Minibinder substitutions against ureidoglycolate hydrolase

Target, ureidoglycolate hydrolase from Alphaproteobacteria: MLDVRELTAEAFAPYGQVVAPLRTGGQGAETGYDPEASASEAKLVLGNGEPRLWLMHLPHVGLGFTRIARHRRVTQCLGSLGGKEWLIGVAPPGDFSEDARPRLEDIVAFRVPGDRLIKLHVGTWHAGPHFIHDECLFFNLENLDTNRRDFHAVPLSAECRYRL

Starting binder: MKEEKEFDDAYDAIEWLERELGMSAEFVQQNGGTSADSDLSADDLGGDEQIAELLQSMMSMGNRIGYNVTAEAKDGKIQVTIEKK

Computed backbone of the complex, before any changes:
């Protein structure tokens, strides 16, 4: 069982970057603004291919995973549309060898609000997006050939499940 | 509606299915099962077990979302069909 962490730039830093609004004015103007939002932008690595931005239309597939993947040539960006909260499992990049596997104890889970995006570092292991809704649209920025030439997926020795 | 296409390269078939299903191959591999009804094997695809499993997972995931998806290897080509149930 994975305890689901709240998404902050500091907590997410080993795995990627958070792109969040600088002002959260609809949440109370006096308390919703974070002027230290260096986490409001992400630096991307796209030059090893042709960048592709598309929408995925994903069904609900449950709240667990037995496989995890990484991209070693691109930073992938993800975010939901429609304000829907979602979940992702991640582990730090590690070495890039074909034999590399994340350890189960290094896999952590984050809750991603529907009003922000994440960027995964090159090589970050990830599983998801997962969510409780029946379906969800996702912003996906990567390279055109990521699923052909930049796709390293491995089975896990046990199922990881989100503790909600 | 039924769509059929033929491909010389299995990766082109996968990219086409990504567009038709609206899902990345990565998501499908992670969340799809393998179809017991599939007659594709790694031998049919030049020994590439990973791509054979991915095509099977795409057929399985298509079924979950209301599509009949089939893939056959024939005469050095891959014949793919997708039809809404």
């Amino acid at each position: 069982m994975l305890d689901v962490r709240e998404l902050t730039a500091e907590a997410f830093a080993p795995y990627g970057q958070v792109v969040a609004p600088l002002r959260t004015g609809g949440q109370g103007a006096e308390t919703g603004y974070d002027p230290e939002a260096s986490a409001s932008e992400a630096k991307l690595v796209l030059g090893n291919g042709e960048p592709r931005l598309w929408l995925m239309h994903l069904p609900h597939v449950g709240l667990g995973f037995t496989r995890i993947a990484r991209h070693r040539r691109v930073t992938q960006c993800l975010g939901s549309l429609g304000g829907k909260e979602w979940l992702i499992g991640v582990a730090p990049p590690g070495d890039f060898s074909e034999d590399a596997r994340p350890r189960l104890e290094d896999i952590v889970a984050f809750r991603v609000p529907g009003d922000r995006l994440i960027k995964l570092h090159v090589g970050t292991w990830h599983a998801g997006p997962h969510f409780i809704h029946d379906e969800c649209l996702f912003f996906n920025l990567e390279n055109l050939d990521t699923n052909r030439r930049d796709f390293h997926a491995v089975p896990l020795s046990a199922e990881c499940r989100y503790r909600l | 509606m039924k769509e059929e296409k033929e491909f010389d390269d299995a990766y082109d078939a996968i990219e086409w299915l990504e567009r038709e299903l609206g899902m990345s191959a990565e998501f499908v591999q992670q969340n799809g099962g393998t179809s017991a009804d599939s007659d594709l094997s790694a031998d049919d695809l030049g020994g590439d077990e990973q791509i054979a499993e991915l095509l099977q997972s795409m057929m399985s995931m298509g079924n979950r979302i209301g599509y009949n998806v089939t893939a056959e290897a024939k005469d050095g080509k891959i014949q793919v069909t997708i039809e809404k149930k």

All structures here were computed, and the binding outcomes are predictions drawn from them, not measurements.

1. The first mutant combined p.Asp12Phe, p.Glu15Lys and p.Glu18Met in helix 1 of the starting binder, which served as the template. Asp12 and Glu15 had formed salt bridges with target Arg148, and Glu18 with target Arg52. When the substitutions were introduced, the predicted complex was far weaker. No reliable pose emerged, plausibly because three acids facing arginines were lost at once.

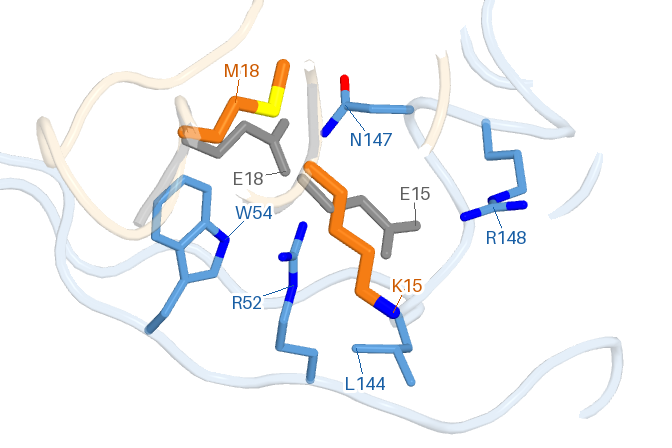
Substitutions p.Glu18Met and p.Glu15Lys overlaid on the template's pose near target Arg52, Asn147 and Arg148, with old side chains gray, new ones orange and target residues blue. Dashes in these pictures mark polar contacts in a single prediction; only those that persist from model to model count as bonds in the text.

2. The substitution p.Glu18Lys reversed the charge of the acid that had paired with target Arg52 and hydrogen-bonded to Asn147. Set against the template, the mutant was about equal in predicted binding, and it was not kept. Lys18 lay near the like charge of Arg52 but bridged to target Glu142, while binder Glu15 switched from Arg148 to Arg52. This exchange of partners probably offset the loss.

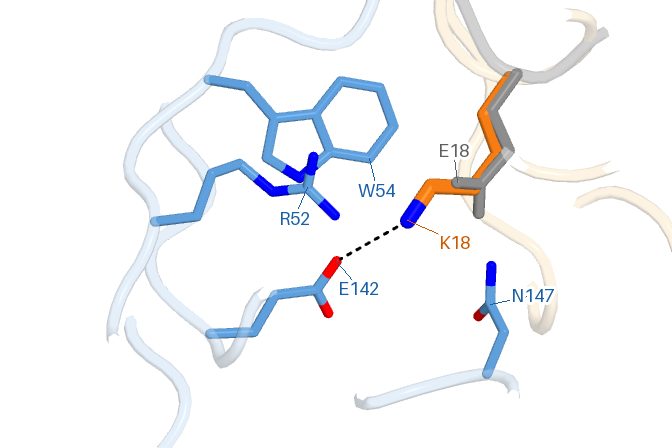
Substitution p.Glu18Lys with target Arg52, Trp54, Glu142 and Asn147.

3. Both p.Met23Val and p.Ser24Met fell in the binder loop after helix 1, where Met23 had rested on target Leu58 and Pro59, and Ser24 on Trp54. With the template as baseline, the pair lowered predicted affinity. Met24 added a contact with target Met56, but Val23 kept only Leu58. The shorter, branched valine may have filled this hydrophobic patch less well, although its effect was not isolated.

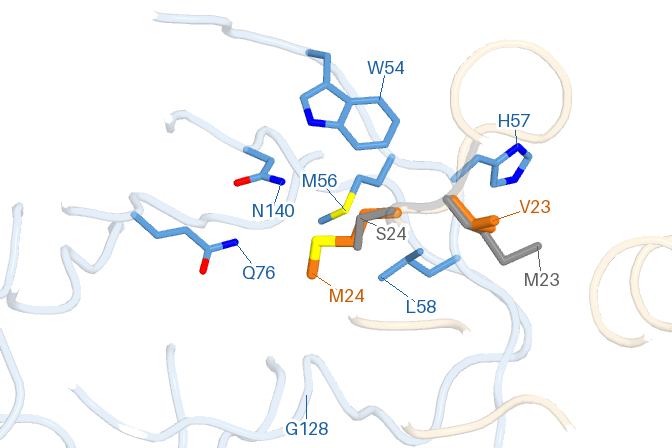
Substitutions p.Ser24Met and p.Met23Val with target Trp54, Met56, His57 and Leu58.

4. This mutant carried p.Tyr11Gln, p.Asp12Tyr and p.Gln30Trp. Tyr11 and Asp12 had engaged target Arg148, while Gln30, in helix 2, had hydrogen-bonded to the target backbone at Arg67, His126 and Gly128. The mutant was predicted to be far less able to bind, and it had no dependable pose. A bulky indole could hardly reproduce the glutamine's bonds, but the helix 1 changes may have mattered too.

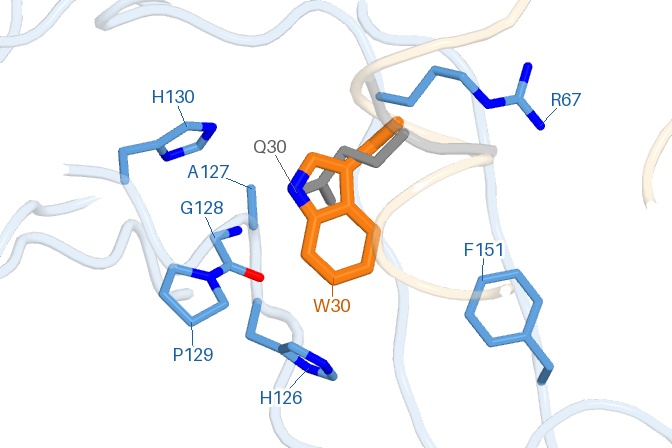
Substitution p.Gln30Trp with target Arg67, His126, Ala127 and Gly128.

5. Here p.Gly22Lys and p.Ser24Leu in the loop accompanied p.Arg64Tyr in helix 3. Gly22 had shared a backbone hydrogen bond with target His57, Ser24 had touched Trp54, and Arg64 had grazed Val61. The expected effect on affinity was strongly detrimental. No pose could be assigned with confidence. Glycine permits backbone angles that other residues resist, so its loss may have distorted the loop.

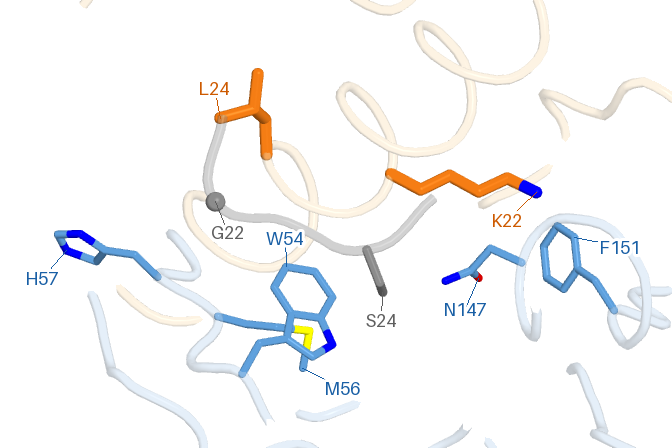
Substitutions p.Gly22Lys and p.Ser24Leu overlaid on the template's pose near target Trp54, Met56 and His57.

6. The substitutions were p.Glu18Gln, p.Met23Phe and p.Glu26Asp. Glu18 had paired with target Arg52, and Met23 had covered Leu58 and Pro59. Glu26, in helix 2, had hydrogen-bonded to target His71 and His126 and lain against Ala69 and Phe151. The predicted effect on binding was detrimental. Gln18 lost the salt bridge, Phe23 only brushed the target, and Asp26 kept both histidine bonds with less packing. Any of these could have contributed.

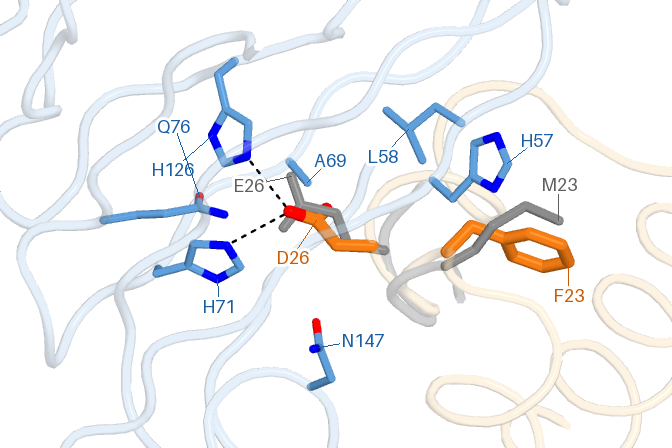
Substitutions p.Glu26Asp and p.Met23Phe with target Leu58, Ala69, His71 and His126.

7. This mutant joined p.Asp12Tyr, p.Met23Ile and p.Gln29His. The old residues had contacted target Arg148, the Leu58–Pro59 patch and Phe151, respectively. With the three introduced, the modeled complex was weaker. Tyr12 traded a salt bridge for a hydrogen bond and packing, and His29 gained target Arg67. Ile23 hardly reached the target, and binder Phe27 left Pro59, so poorer coverage of that patch was again a possible cause.

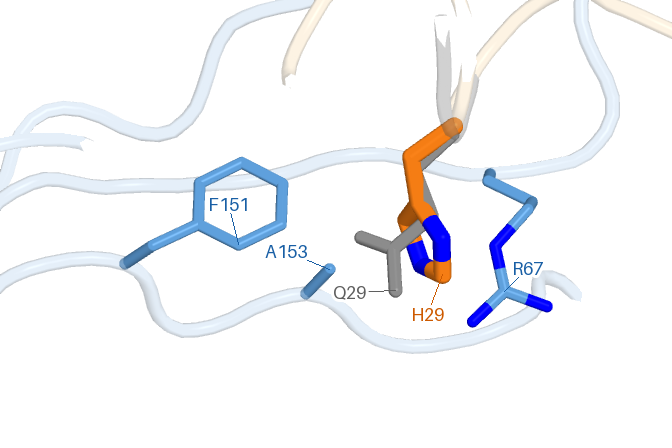
Substitution p.Gln29His with target Arg67, Phe151 and Ala153.

8. The substitution p.Phe27Trp enlarged a helix 2 ring that had sat on target Leu58, Pro59 and Val61. Compared with the template, the mutant showed superior predicted binding and became the new template. Trp27 kept those contacts, reached target Gly128 and hydrogen-bonded to the backbone of Pro129. The indole probably suited this site because it offered both more surface and an NH donor.

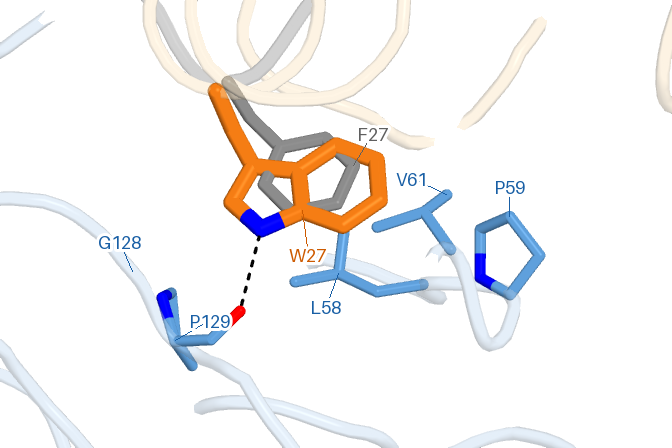
Substitution p.Phe27Trp with target Leu58, Pro59, Val61, Gly128 and Pro129.

9. Next came p.Glu15Asp, p.Gln29Trp and p.Glu53Asp. In the Trp27 template, Glu15 had skimmed target Leu144 and Asp145, Gln29 had lain against Arg67 and Phe151, and Glu53, in helix 3, had grazed Arg67. Together the substitutions raised predicted affinity, and all were carried forward. Asp15 hydrogen-bonded to target Asn147, while Trp29 spread over Arg67, Ala153 and Val154 and made a backbone hydrogen bond with Arg67. Asp53 had no stable contact, so the other two were the likelier contributors.

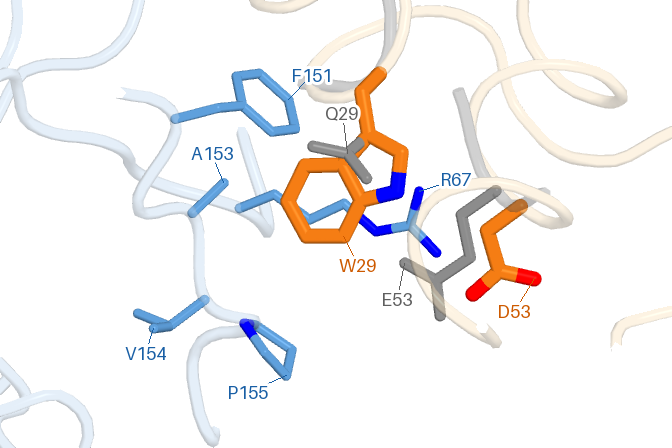
Substitutions p.Gln29Trp and p.Glu53Asp with target Arg67, Phe151, Ala153 and Val154.

10. The substitution p.Asn31Leu replaced a helix 2 amide that had touched target Val61 and hydrogen-bonded to His130. It was predicted to leave the binder less able to bind. Leu31 retained Val61 but could not bond to the histidine, which suggested that the polar group mattered more than added hydrophobicity.

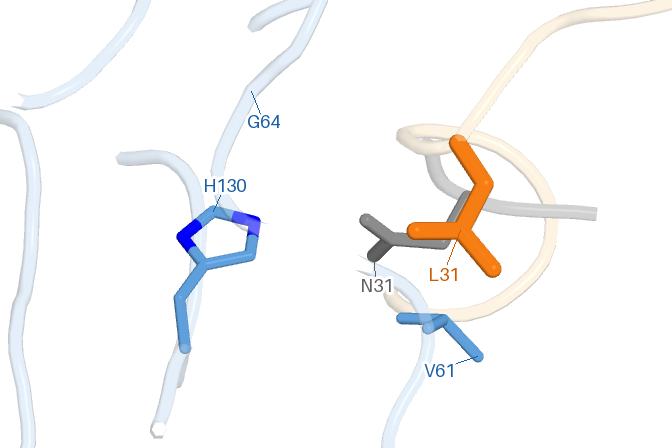
Substitution p.Asn31Leu with target Val61 and His130.

11. In helix 3, p.Leu54Lys put a charge where leucine had rested on target Phe151. The computed effect on affinity was detrimental. Lys54 still touched Phe151 and hydrogen-bonded to target Asn147, but binder Ile14 and Asp15 both lost that asparagine. The lysine may have displaced existing contacts while paying to shed its bound water.

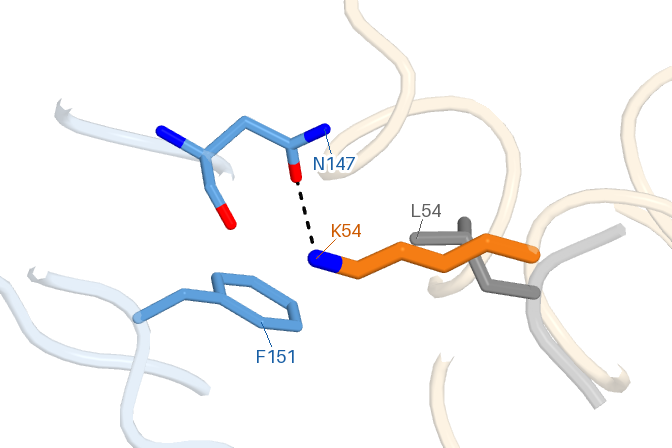
Substitution p.Leu54Lys with target Asn147 and Phe151.

12. With p.Glu26Val, a small hydrophobe replaced the acid bonded to target His71 and His126. The effect on predicted binding was unfavorable. Val26 touched only target Asn147 and Phe151, and binder Tyr11, Ile14 and Asp15 all lost Asn147. The missing histidine bonds were a likely cause.

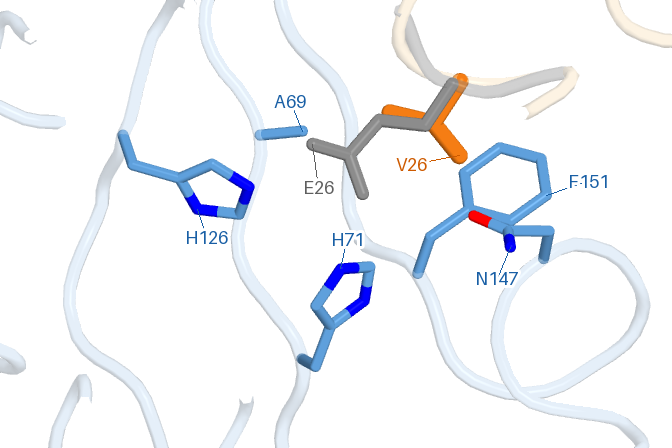
Substitution p.Glu26Val with target Ala69, His71, His126, Asn147 and Phe151.

13. The pair p.Ala25Gly and p.Glu26Asp shortened neighbors in helix 2. Ala25 had lightly touched target Asn147, and Glu26 had reached Ala69, Phe151 and both histidines. When they were introduced, the predicted complex was weaker. Asp26 preserved the histidine bonds but no longer packed against Ala69 or His126, and the same three helix 1 residues lost Asn147. Glutamate's length therefore seemed to matter too, though Gly25 could also have loosened the helix.

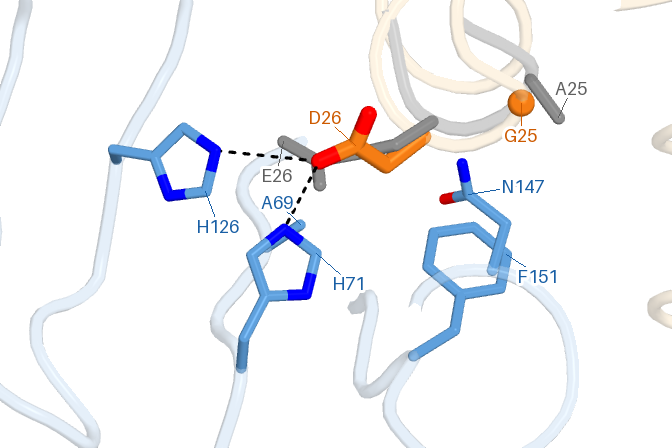
Substitutions p.Glu26Asp and p.Ala25Gly with target Ala69, His71, His126 and Asn147.

14. This mutant paired p.Trp29Phe with p.Leu54Met. Trp29 had covered target Arg67, Ala153 and Val154, and Leu54 had met Phe151. Its predicted binding was essentially indistinguishable from that of the template, which was retained. Phe29 lay on Arg67, Phe151 and Ala153, and Met54 kept Phe151. Preserving aromatic and hydrophobic character was apparently enough.

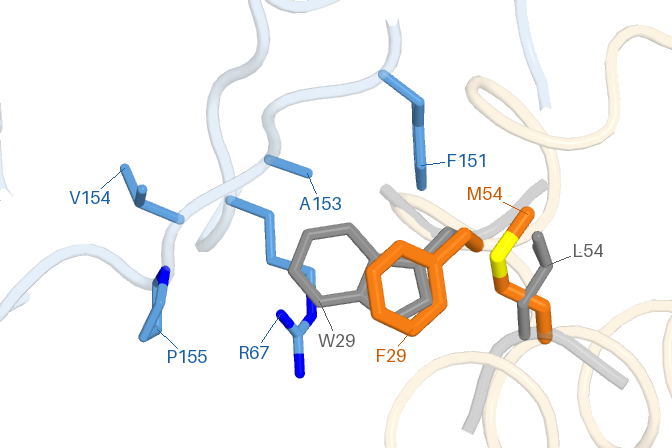
Substitutions p.Trp29Phe and p.Leu54Met with target Arg67, Phe151, Ala153 and Val154.

15. Both p.Gln50Phe and p.Ser57Arg lay in helix 3. Gln50 had touched target Phe151 and hydrogen-bonded to the Ala153 backbone, while Ser57 had just reached Arg67. Relative to the template, the pair raised predicted affinity and was kept. Phe50 packed against Phe151 and Ala153, and binder Trp29 took up contact with Phe151 as Leu54 lost it. This aromatic cluster was a plausible reason. Arg57 sat near the like charge of Arg67, and its contacts explained no gain.

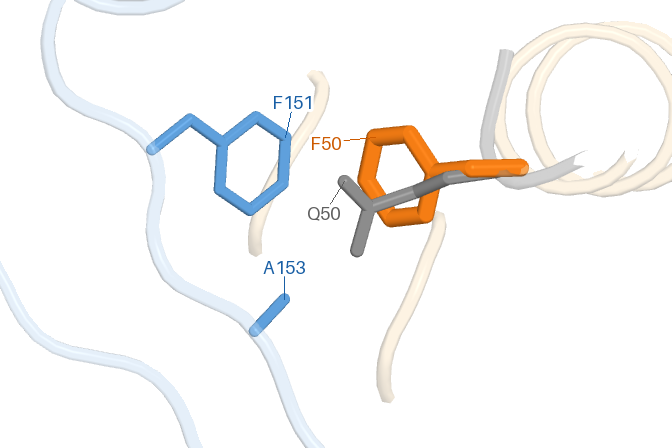
Substitution p.Gln50Phe with target Phe151 and Ala153.

The best design carried p.Glu15Asp, p.Phe27Trp, p.Gln29Trp, p.Gln50Phe, p.Glu53Asp and p.Ser57Arg. It had a confidently modeled interface, in which Asp53 now bridged to target Arg67, and was predicted to bind far better than the starting binder.

Final binder: MKEEKEFDDAYDAIDWLERELGMSAEWVWQNGGTSADSDLSADDLGGDEFIADLLQRMMSMGNRIGYNVTAEAKDGKIQVTIEKK

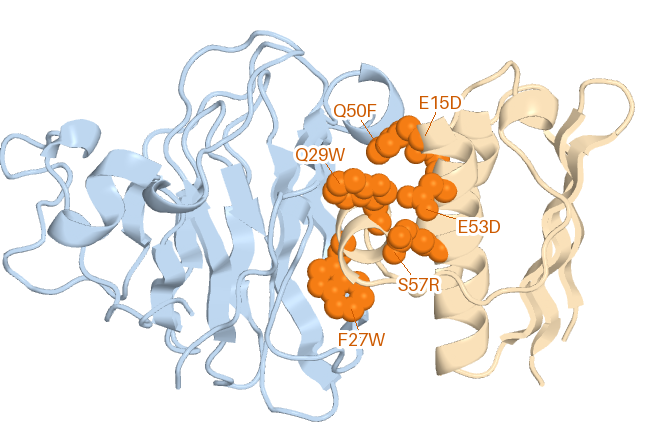
The whole final complex, with the target pale blue, the binder pale orange and side chains that differ from the start as orange spheres.

The predictions favored aromatic side chains on two target patches: binder Trp27 on Leu58, Pro59 and Val61, and rings at binder positions 29 and 50 around Phe151 and Ala153. Of these, only Trp27 was tested alone, and phenylalanine appeared to serve as well as tryptophan at 29. Between the patches, the models preferred binder Glu26 for target His71 and His126, Asn31 for His130, and probably Gln30 for the backbone at His126 and Gly128. Helix 1 kept Asp9 and Asp12 facing target Arg148 and Asp15 at Asn147, while position 18 tolerated either charge.

The predictions argued against hydrophobes at binder positions 26 and 31 and against lysine at 54. Less conclusively, since the substitutions came in groups, they also argued against stripping several acids from helix 1, replacing Gly22, enlarging Ser24, or exchanging the flexible Met23 for a branched or aromatic side chain.